# Designing a minibinder against an Apea-like HEPN domain-containing protein

The target is an Apea-like HEPN domain-containing protein from Betaproteobacteria.

Target sequence: MQNISSPPHPDYDDPKELYAFFGLAFYKANILEQGVVNLAVALMAQGNLGVTVGDINRLYDSFDTKTFGPVLRIAKERYSFTSEFSKKLDQALSYRNYLAHGFFKQHDINQMSEDGRKIMIDELIEIWMHLTEADRIIDEYWMSAWEANGITKEWITKQMNTYVDTTR

Starting binder: MKFEDMPREEKIFYLLKYNFKNKSDEEIEKLAKEFAKMTPSEIFEILIKKYGKKEVNFFLFILLRVLD

Predicted starting complex, target first:
Amino acid sequence: MQNISSPPHPDYDDPKELYAFFGLAFYKANILEQGVVNLAVALMAQGNLGVTVGDINRLYDSFDTKTFGPVLRIAKERYSFTSEFSKKLDQALSYRNYLAHGFFKQHDINQMSEDGRKIMIDELIEIWMHLTEADRIIDEYWMSAWEANGITKEWITKQMNTYVDTTR
Amino acid sequence: MKFEDMPREEKIFYLLKYNFKNKSDEEIEKLAKEFAKMTPSEIFEILIKKYGKKEVNFFLFILLRVLD
Repeated sequence: MQNISSPPHPDYDDPKELYAFFGLAFYKANILEQGVVNLAVALMAQGNLGVTVGDINRLYDSFDTKTFGPVLRIAKERYSFTSEFSKKLDQALSYRNYLAHGFFKQHDINQMSEDGRKIMIDELIEIWMHLTEADRIIDEYWMSAWEANGITKEWITKQMNTYVDTTR
Repeated sequence: MKFEDMPREEKIFYLLKYNFKNKSDEEIEKLAKEFAKMTPSEIFEILIKKYGKKEVNFFLFILLRVLD
């Protein structure tokens, strides 16, 4: 569970700080992507009565080859996000793609000066804050979806008793 | 014996065996002994390091929380 509302304070005088903040932002993008997978799996399991743990594992396996864009489309097909949050997720996808493919190209000159690197770090902080808030909301959604599916300690215990009985 | 009445090590054995259908009972037993006094988070972290994200997904962590 992530509860962080502000990033670490940058040391603008350290030239390596740029790469640290890039890593931090990109890490958050990866965490958000995993959160959307968790939600998509929970929603797909919810629509299929009698789902087993094996079925759930197969659902996770089906997402191993998918990037954030396809995963997000699947989640949107099954969950009624507010228009505002849906746009926030679209922007998050855009930021993820930007970090992966465009960030350093966009700032090829900026990275050569101290003032330019400050601009880059400030942009990374803005991106990080966006991704962190989206992730916080996604975590609430997938946790609620799993609870609504009835995946509780009691449910797990029942599944395990059935498994133990069939294995012995 | 019902799952909920088993010792913690045995509970871990069956949770791992259920999740890792391609691993031998001997391998699972060694892991269960190693994990007997660990939290679900510690177990999950070790399993990710050992087997990678292809074999270990977040649902295993949810299963392990029955141990809390």

Nothing here rests on measurement: every structure and every effect on binding is predicted.

## Design 1: F3V

Is the binder swap F3V predicted to improve or spoil binding?

Prediction: It tends to spoil it.

In the binder's opening loop, F3 lies against target T157 and M160, while its backbone hydrogen-bonds to target N161. With valine, no reliable placement of the binder emerges. The smaller side chain may supply too little nonpolar contact in this particular design. The starting binder remains the running best.

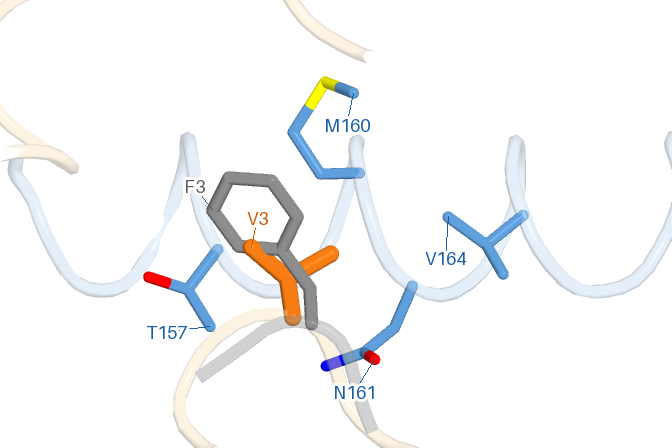
F3V laid onto the earlier pose near target T157, M160 and N161, with the old side chain gray, the new one orange and target residues blue. Each close-up shows one of several predicted models, with close polar atoms joined by dashes; a bond that most other predictions lack is treated as absent in the text.

## Design 2: N57L

Does N57L weaken the modelled interaction?

Prediction: No, it is essentially unaffected.

Binder N57, in the loop before helix 4, rests on target Y60, and leucine does the same. The binder shifts, bringing its R65 against target E147, while its F3 leaves target T157 and its F59 leaves target I56 and W146. These changes appear to balance, and the swap is not kept.

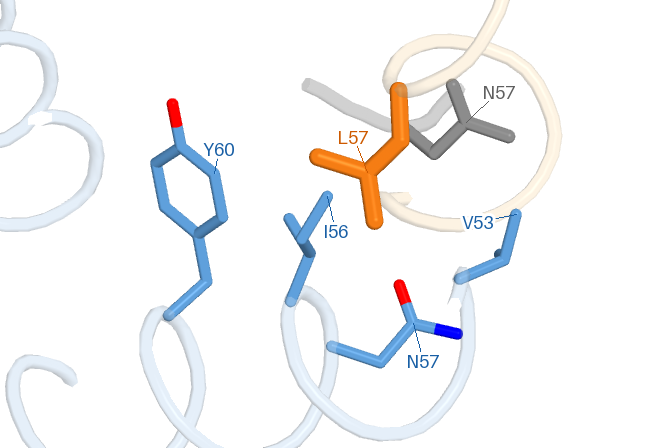
N57L near target I56, N57 and Y60, with the old binder laid onto the new pose.

## Design 3: F59Y

With F59Y, is the binder expected to become less sticky toward the target?

Prediction: No, about equally sticky.

On binder helix 4, F59 sits among target V53, I56, Y60 and W146, a largely nonpolar patch. Tyrosine adds a hydroxyl and, in a shifted pose, keeps V53 and I56 but trades the other two for target W155. Binder F58 takes over from binder N57 against target Y60, which may help compensate. Phenylalanine stays.

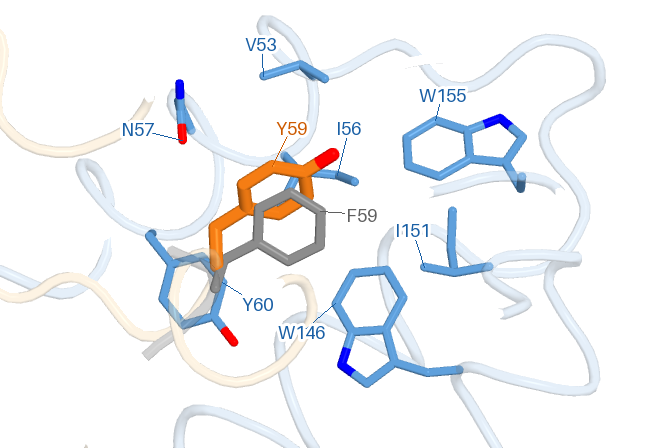
F59Y among target V53, I56, Y60, W146 and W155.

## Design 4: Y18F/I62Y

What is the computed binding outcome of Y18F/I62Y?

Prediction: A large improvement.

On binder helix 1, Y18F removes a hydroxyl and the hydrogen bond to the backbone of target V53, but the ring still meets target V53, M160 and Y163. On helix 4, I62 contacts only target W146. The longer tyrosine also reaches target M143, I151 and I156, and hydrogen-bonds to the I151 backbone. Nearby, binder F58 gains target Q34 and N38, and binder F59 gains target I151.

A ring that fills a nonpolar site while satisfying a backbone polar group is a plausible source of the gain, but the swaps arrive together, so neither can claim it alone. Both enter the running best.

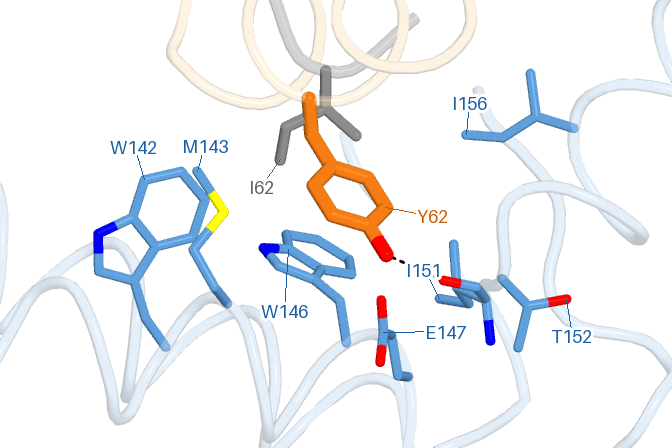
I62Y beside target M143, W146, I151 and I156.

## Design 5: E4D/N57Y

Is E4D/N57Y predicted to be worse at binding than the running best?

Prediction: Yes, it is worse.

Binder E4, in the opening loop, leans on target T157 and hydrogen-bonds to target N161. Aspartate, one carbon shorter, hardly reaches either. In the running best, binder N57 hydrogen-bonds to the target's own N57. Tyrosine gives up that bond, keeping target Y60 and adding target Q34. The pose moves, separating binder F18 from target V53 and binder F58 from target Q34 and N38. Either swap could be responsible, and both are dropped.

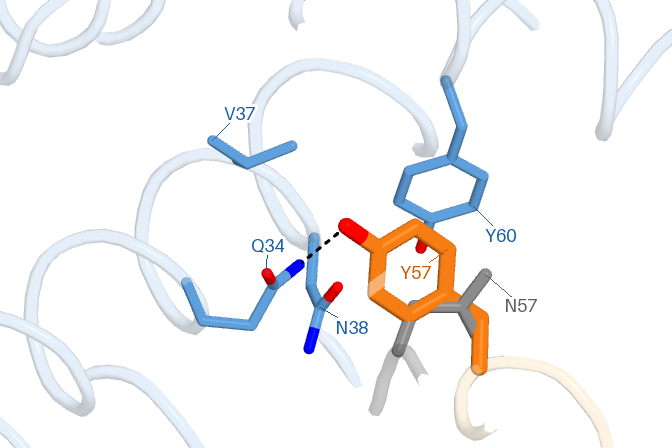
N57Y near target Q34, N38 and Y60, with the old binder laid onto the new pose.

## Design 6: F18Q

Does F18Q tend to improve or spoil predicted binding?

Prediction: It tends to spoil it.

Glutamine on binder helix 1 retains target M160 and Y163, and adds a hydrogen bond to target N57 and a backbone one to Y163. It loses the ring's contact with target V53. The site seems to prefer a largely nonpolar side chain, perhaps because the new bonds do not repay the cost of stripping water from an amide. F18 stays.

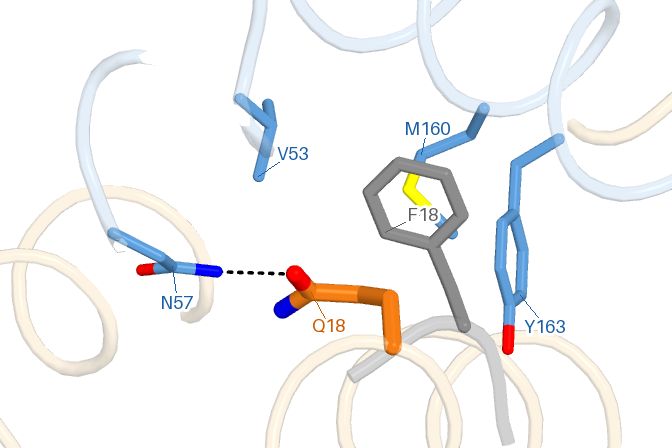
F18Q with target V53, N57, M160 and Y163.

## Design 7: N57F

Is N57F expected to weaken the interaction?

Prediction: Yes, it weakens it.

Phenylalanine cannot make the binder asparagine's hydrogen bond to target N57, and it leaves target Y60 for V53. As the binder shifts, its F18 loses that same valine, and its F58 loses target Q34 and N38. The new ring apparently finds a partner at the expense of existing contacts, and it is not kept.

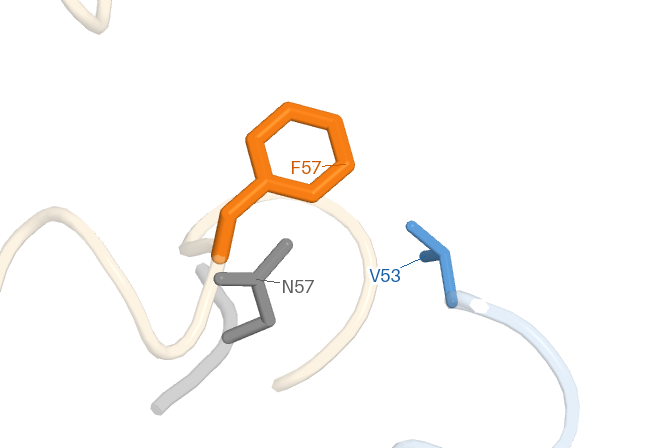
N57F beside target V53, with the old binder laid onto the new pose.

## Design 8: F58L

With F58L, does the modelled binder become less sticky?

Prediction: Yes, far less sticky.

At the start of binder helix 4, F58 spans target Q34, N38 and W142. The leucine variant has no dependable bound structure. Leucine is also hydrophobic, so the site probably needs the ring's reach and flat face, which suit amide groups and a tryptophan. F58 is retained.

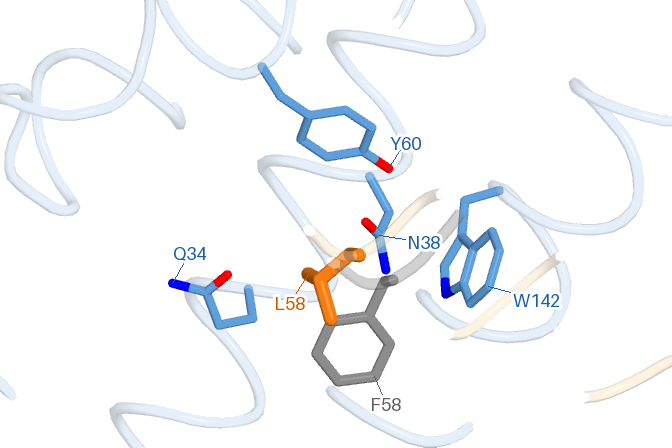
F58L with target Q34, N38, Y60 and W142.

## Design 9: N57Y

What is the predicted binding outcome of N57Y alone?

Prediction: A large reduction.

The tyrosine touches target I56 and Y60, but the hydrogen bond to target N57 is gone. In the altered pose, binder F61 meets target W146 and I151, and binder L64 meets target M143. These gains apparently cannot offset the missing bond and the loss of target V53 from binder F18 and of target Q34 and N38 from binder F58. N57Y is thus unfavorable even without E4D, and is discarded.

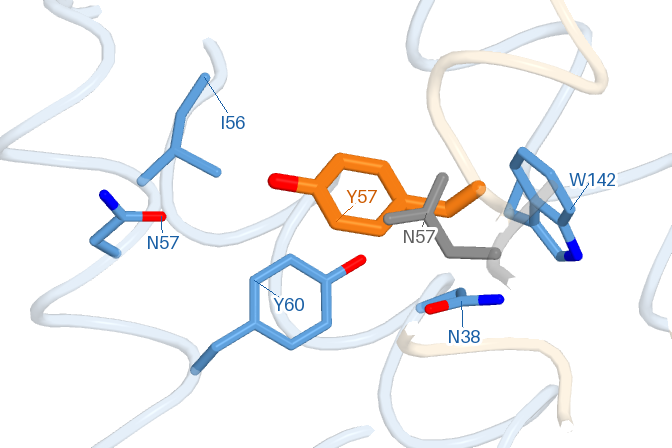
N57Y near target I56, N57 and Y60, with the old binder laid onto the new pose.

## Design 10: N57T

Is N57T computed to bind worse than the running best?

Prediction: Yes, it is worse.

Threonine is small and polar, yet it makes no hydrogen bond to target N57 and only grazes target Y60. The binder moves, and its F59 loses target W146 and I151. Bulk alone therefore cannot explain the setbacks at this position; the geometry of asparagine's amide probably matters. The running best is unchanged.

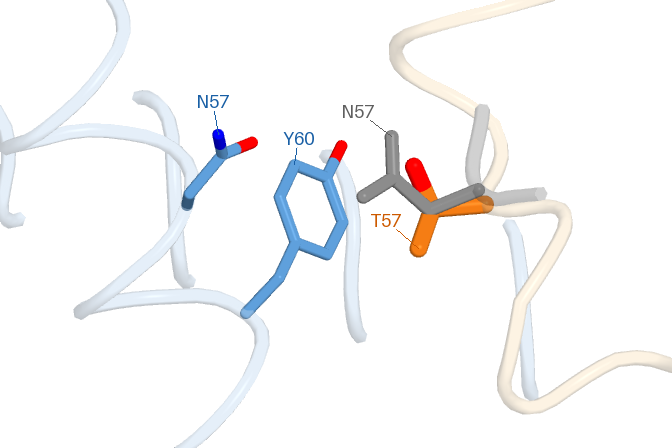
N57T facing target N57 and Y60.

## Design 11: L63G/R65A

Is L63G/R65A expected to improve or spoil binding?

Prediction: It spoils it badly.

Both positions lie on binder helix 4. L63 presses against target I156, which glycine scarcely reaches, whereas alanine preserves R65's contact with target M143. Among other rearrangements, binder F58 exchanges target Q34 and N38 for I56 and I151. Glycine removes nonpolar surface and tends to loosen helices, but its effect cannot be separated from that of R65A. Neither is kept.

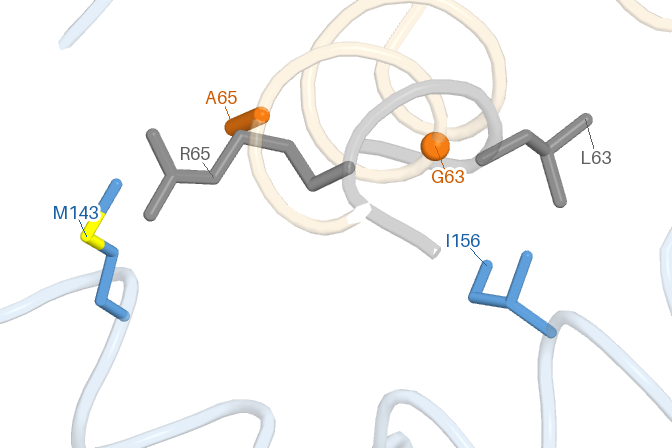
L63G/R65A with target M143 and I156.

## Design 12: F3V

Does F3V, made on the current running best, weaken the predicted interaction?

Prediction: No, the interaction tightens.

Here binder F3 already lacks its starting contact with target T157. Valine keeps target M160 and the backbone hydrogen bond to target N161, and also nestles against N161. Binder L67 gains target M160, binder F18 trades target M160 and Y163 for Q159, and binder Y62 loses target I156.

The same swap is unfavorable in design 1, so its value depends on Y18F/I62Y. Perhaps the large ring becomes dispensable once it no longer reaches T157. V3 joins the running best.

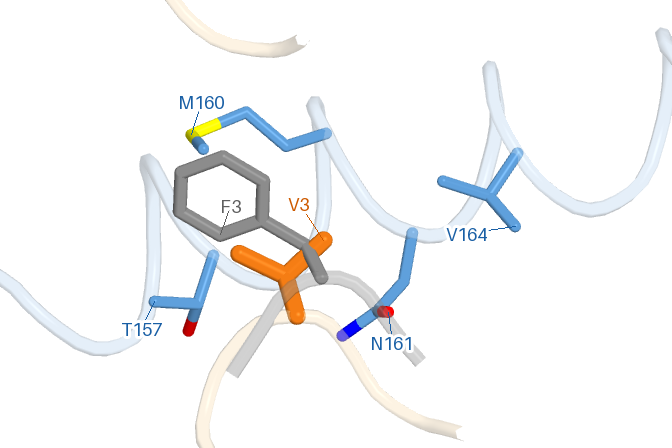
F3V near target T157, M160, N161 and V164.

## Design 13: Y62E

With Y62E, is the binder predicted to become less sticky?

Prediction: Yes, much less sticky.

Binder Y62 fits against target M143, W146 and I151 and hydrogen-bonds to the I151 backbone. With glutamate, the binder cannot be placed with confidence. The likely reason is that a charged group replaces an aromatic ring in nonpolar surroundings. Tyrosine stays.

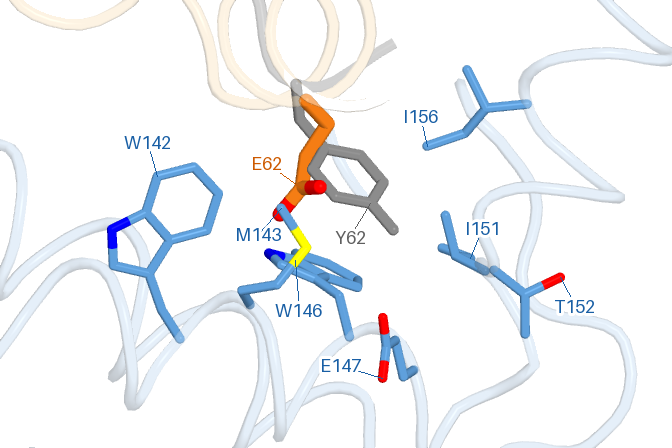
Y62E among target M143, W146, I151 and I156.

## Design 14: L63M

What is the modelled binding outcome of L63M?

Prediction: An improvement.

Methionine preserves the binder leucine's contact with target I156 and extends to target M160. Its longer, flexible, nonpolar chain seems suited to bridging these residues, which lie a helical turn apart. Elsewhere, binder K2 gains target N161, and binder F18 and K21 replace binder Y14 against target Y163. M63 is carried forward.

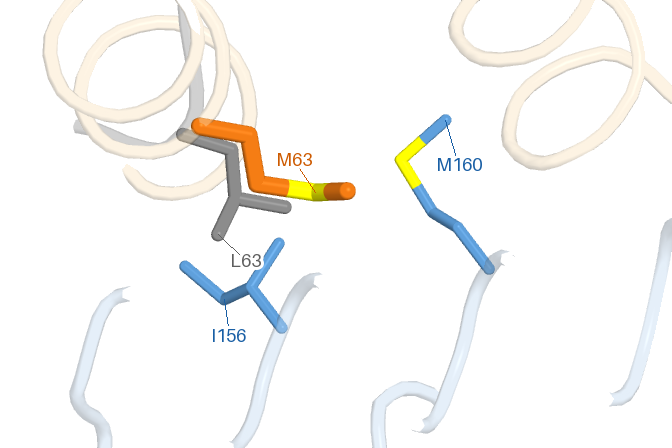
L63M beside target I156 and M160.

## Design 15: K11R

Is K11R expected to bind worse than the running best?

Prediction: No, it is about equivalent.

On binder helix 1, lysine and arginine both merely brush target M160, though binder Y14 gains a contact with target R168. Keeping the same charge at the fringe of the interface plausibly changes little. K11 remains.

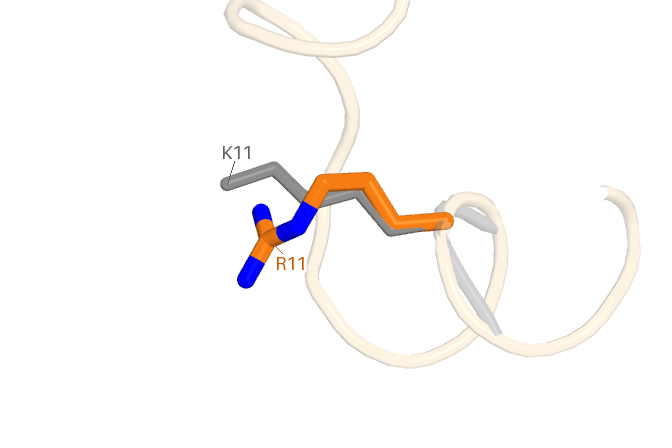
K11R, with no target residue close enough to be drawn.

## Design 16: N57Y

With V3 and M63 in the binder, does N57Y weaken the computed interaction?

Prediction: Yes, it weakens it greatly.

Binder N57 still hydrogen-bonds to target N57 and rests on target Y60, and the tyrosine variant yields no trustworthy pose. Losing that bond may again be the cause. This would also fit the neutral N57L swap, made on a design that lacks the bond. Asparagine stays.

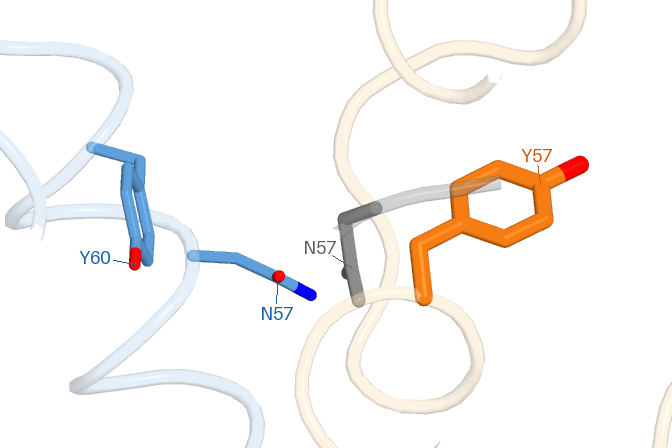
N57Y facing target N57 and Y60.

## Design 17: F18L

Is F18L predicted to weaken the interaction?

Prediction: No, it is essentially unaffected.

Leucine keeps the binder ring's contacts with target Q159 and Y163 and exchanges target V53 for M160. Other changes run both ways: for example, binder F59 gains target W155, while binder M63 loses target M160. Taken with F18Q, this suggests that nonpolar character matters more here than aromaticity. The swap is not adopted.

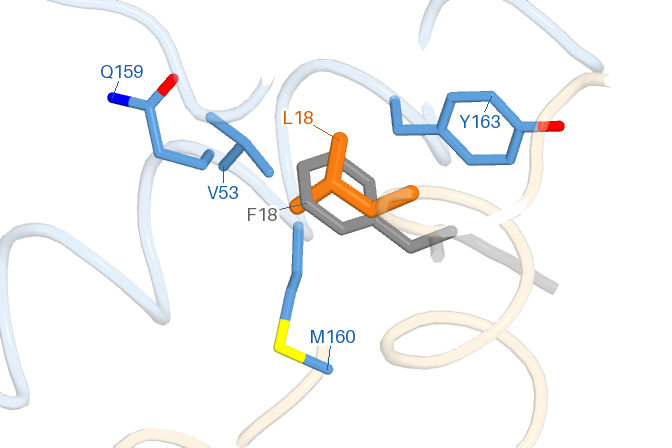
F18L with target V53, Q159, M160 and Y163.

## The resulting binder: F3V/Y18F/I62Y/L63M

The best design overall is design 14, which is predicted to bind far better than the starting binder and has a confidently modelled interface.

Final sequence: MKVEDMPREEKIFYLLKFNFKNKSDEEIEKLAKEFAKMTPSEIFEILIKKYGKKEVNFFLFYMLRVLD

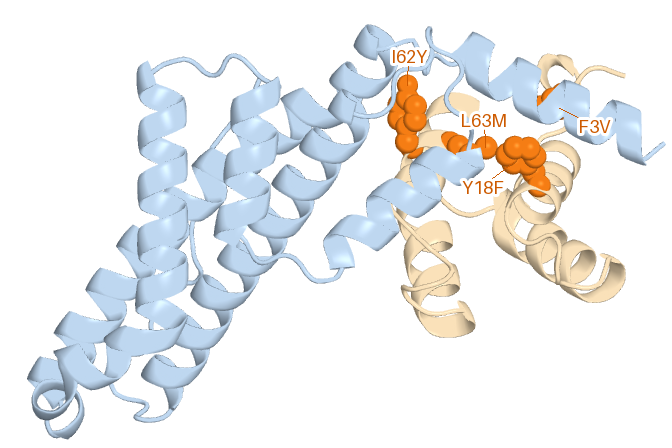
The whole final complex, with the target pale blue, the binder pale orange and the side chains changed by F3V/Y18F/I62Y/L63M as orange spheres.

## What this target wants from a binder

The predictions favor a broad nonpolar face on binder helix 4. Position 58 favors an aromatic ring against target Q34, N38 and W142, and position 59 accepts phenylalanine or tyrosine beside target V53 and I56. Tyrosine at 62 covers target M143 and W146 while hydrogen-bonding to the I151 backbone, and methionine at 63 bridges target I156 and M160.

Around that face, the predictions favor asparagine at binder position 57, paired with target N57, and phenylalanine or leucine at 18, near target Q159 and Y163. Valine at 3 suits target M160 and N161, but helps only in the design that already carries Y18F/I62Y.

They argue against glutamate at binder position 62, leucine at 58, glutamine at 18, and aromatic residues or threonine at 57. The pairs L63G/R65A and E4D/N57Y are also best avoided. A new contact does not by itself improve predicted binding, so judge each swap by what it displaces as well as by what it adds.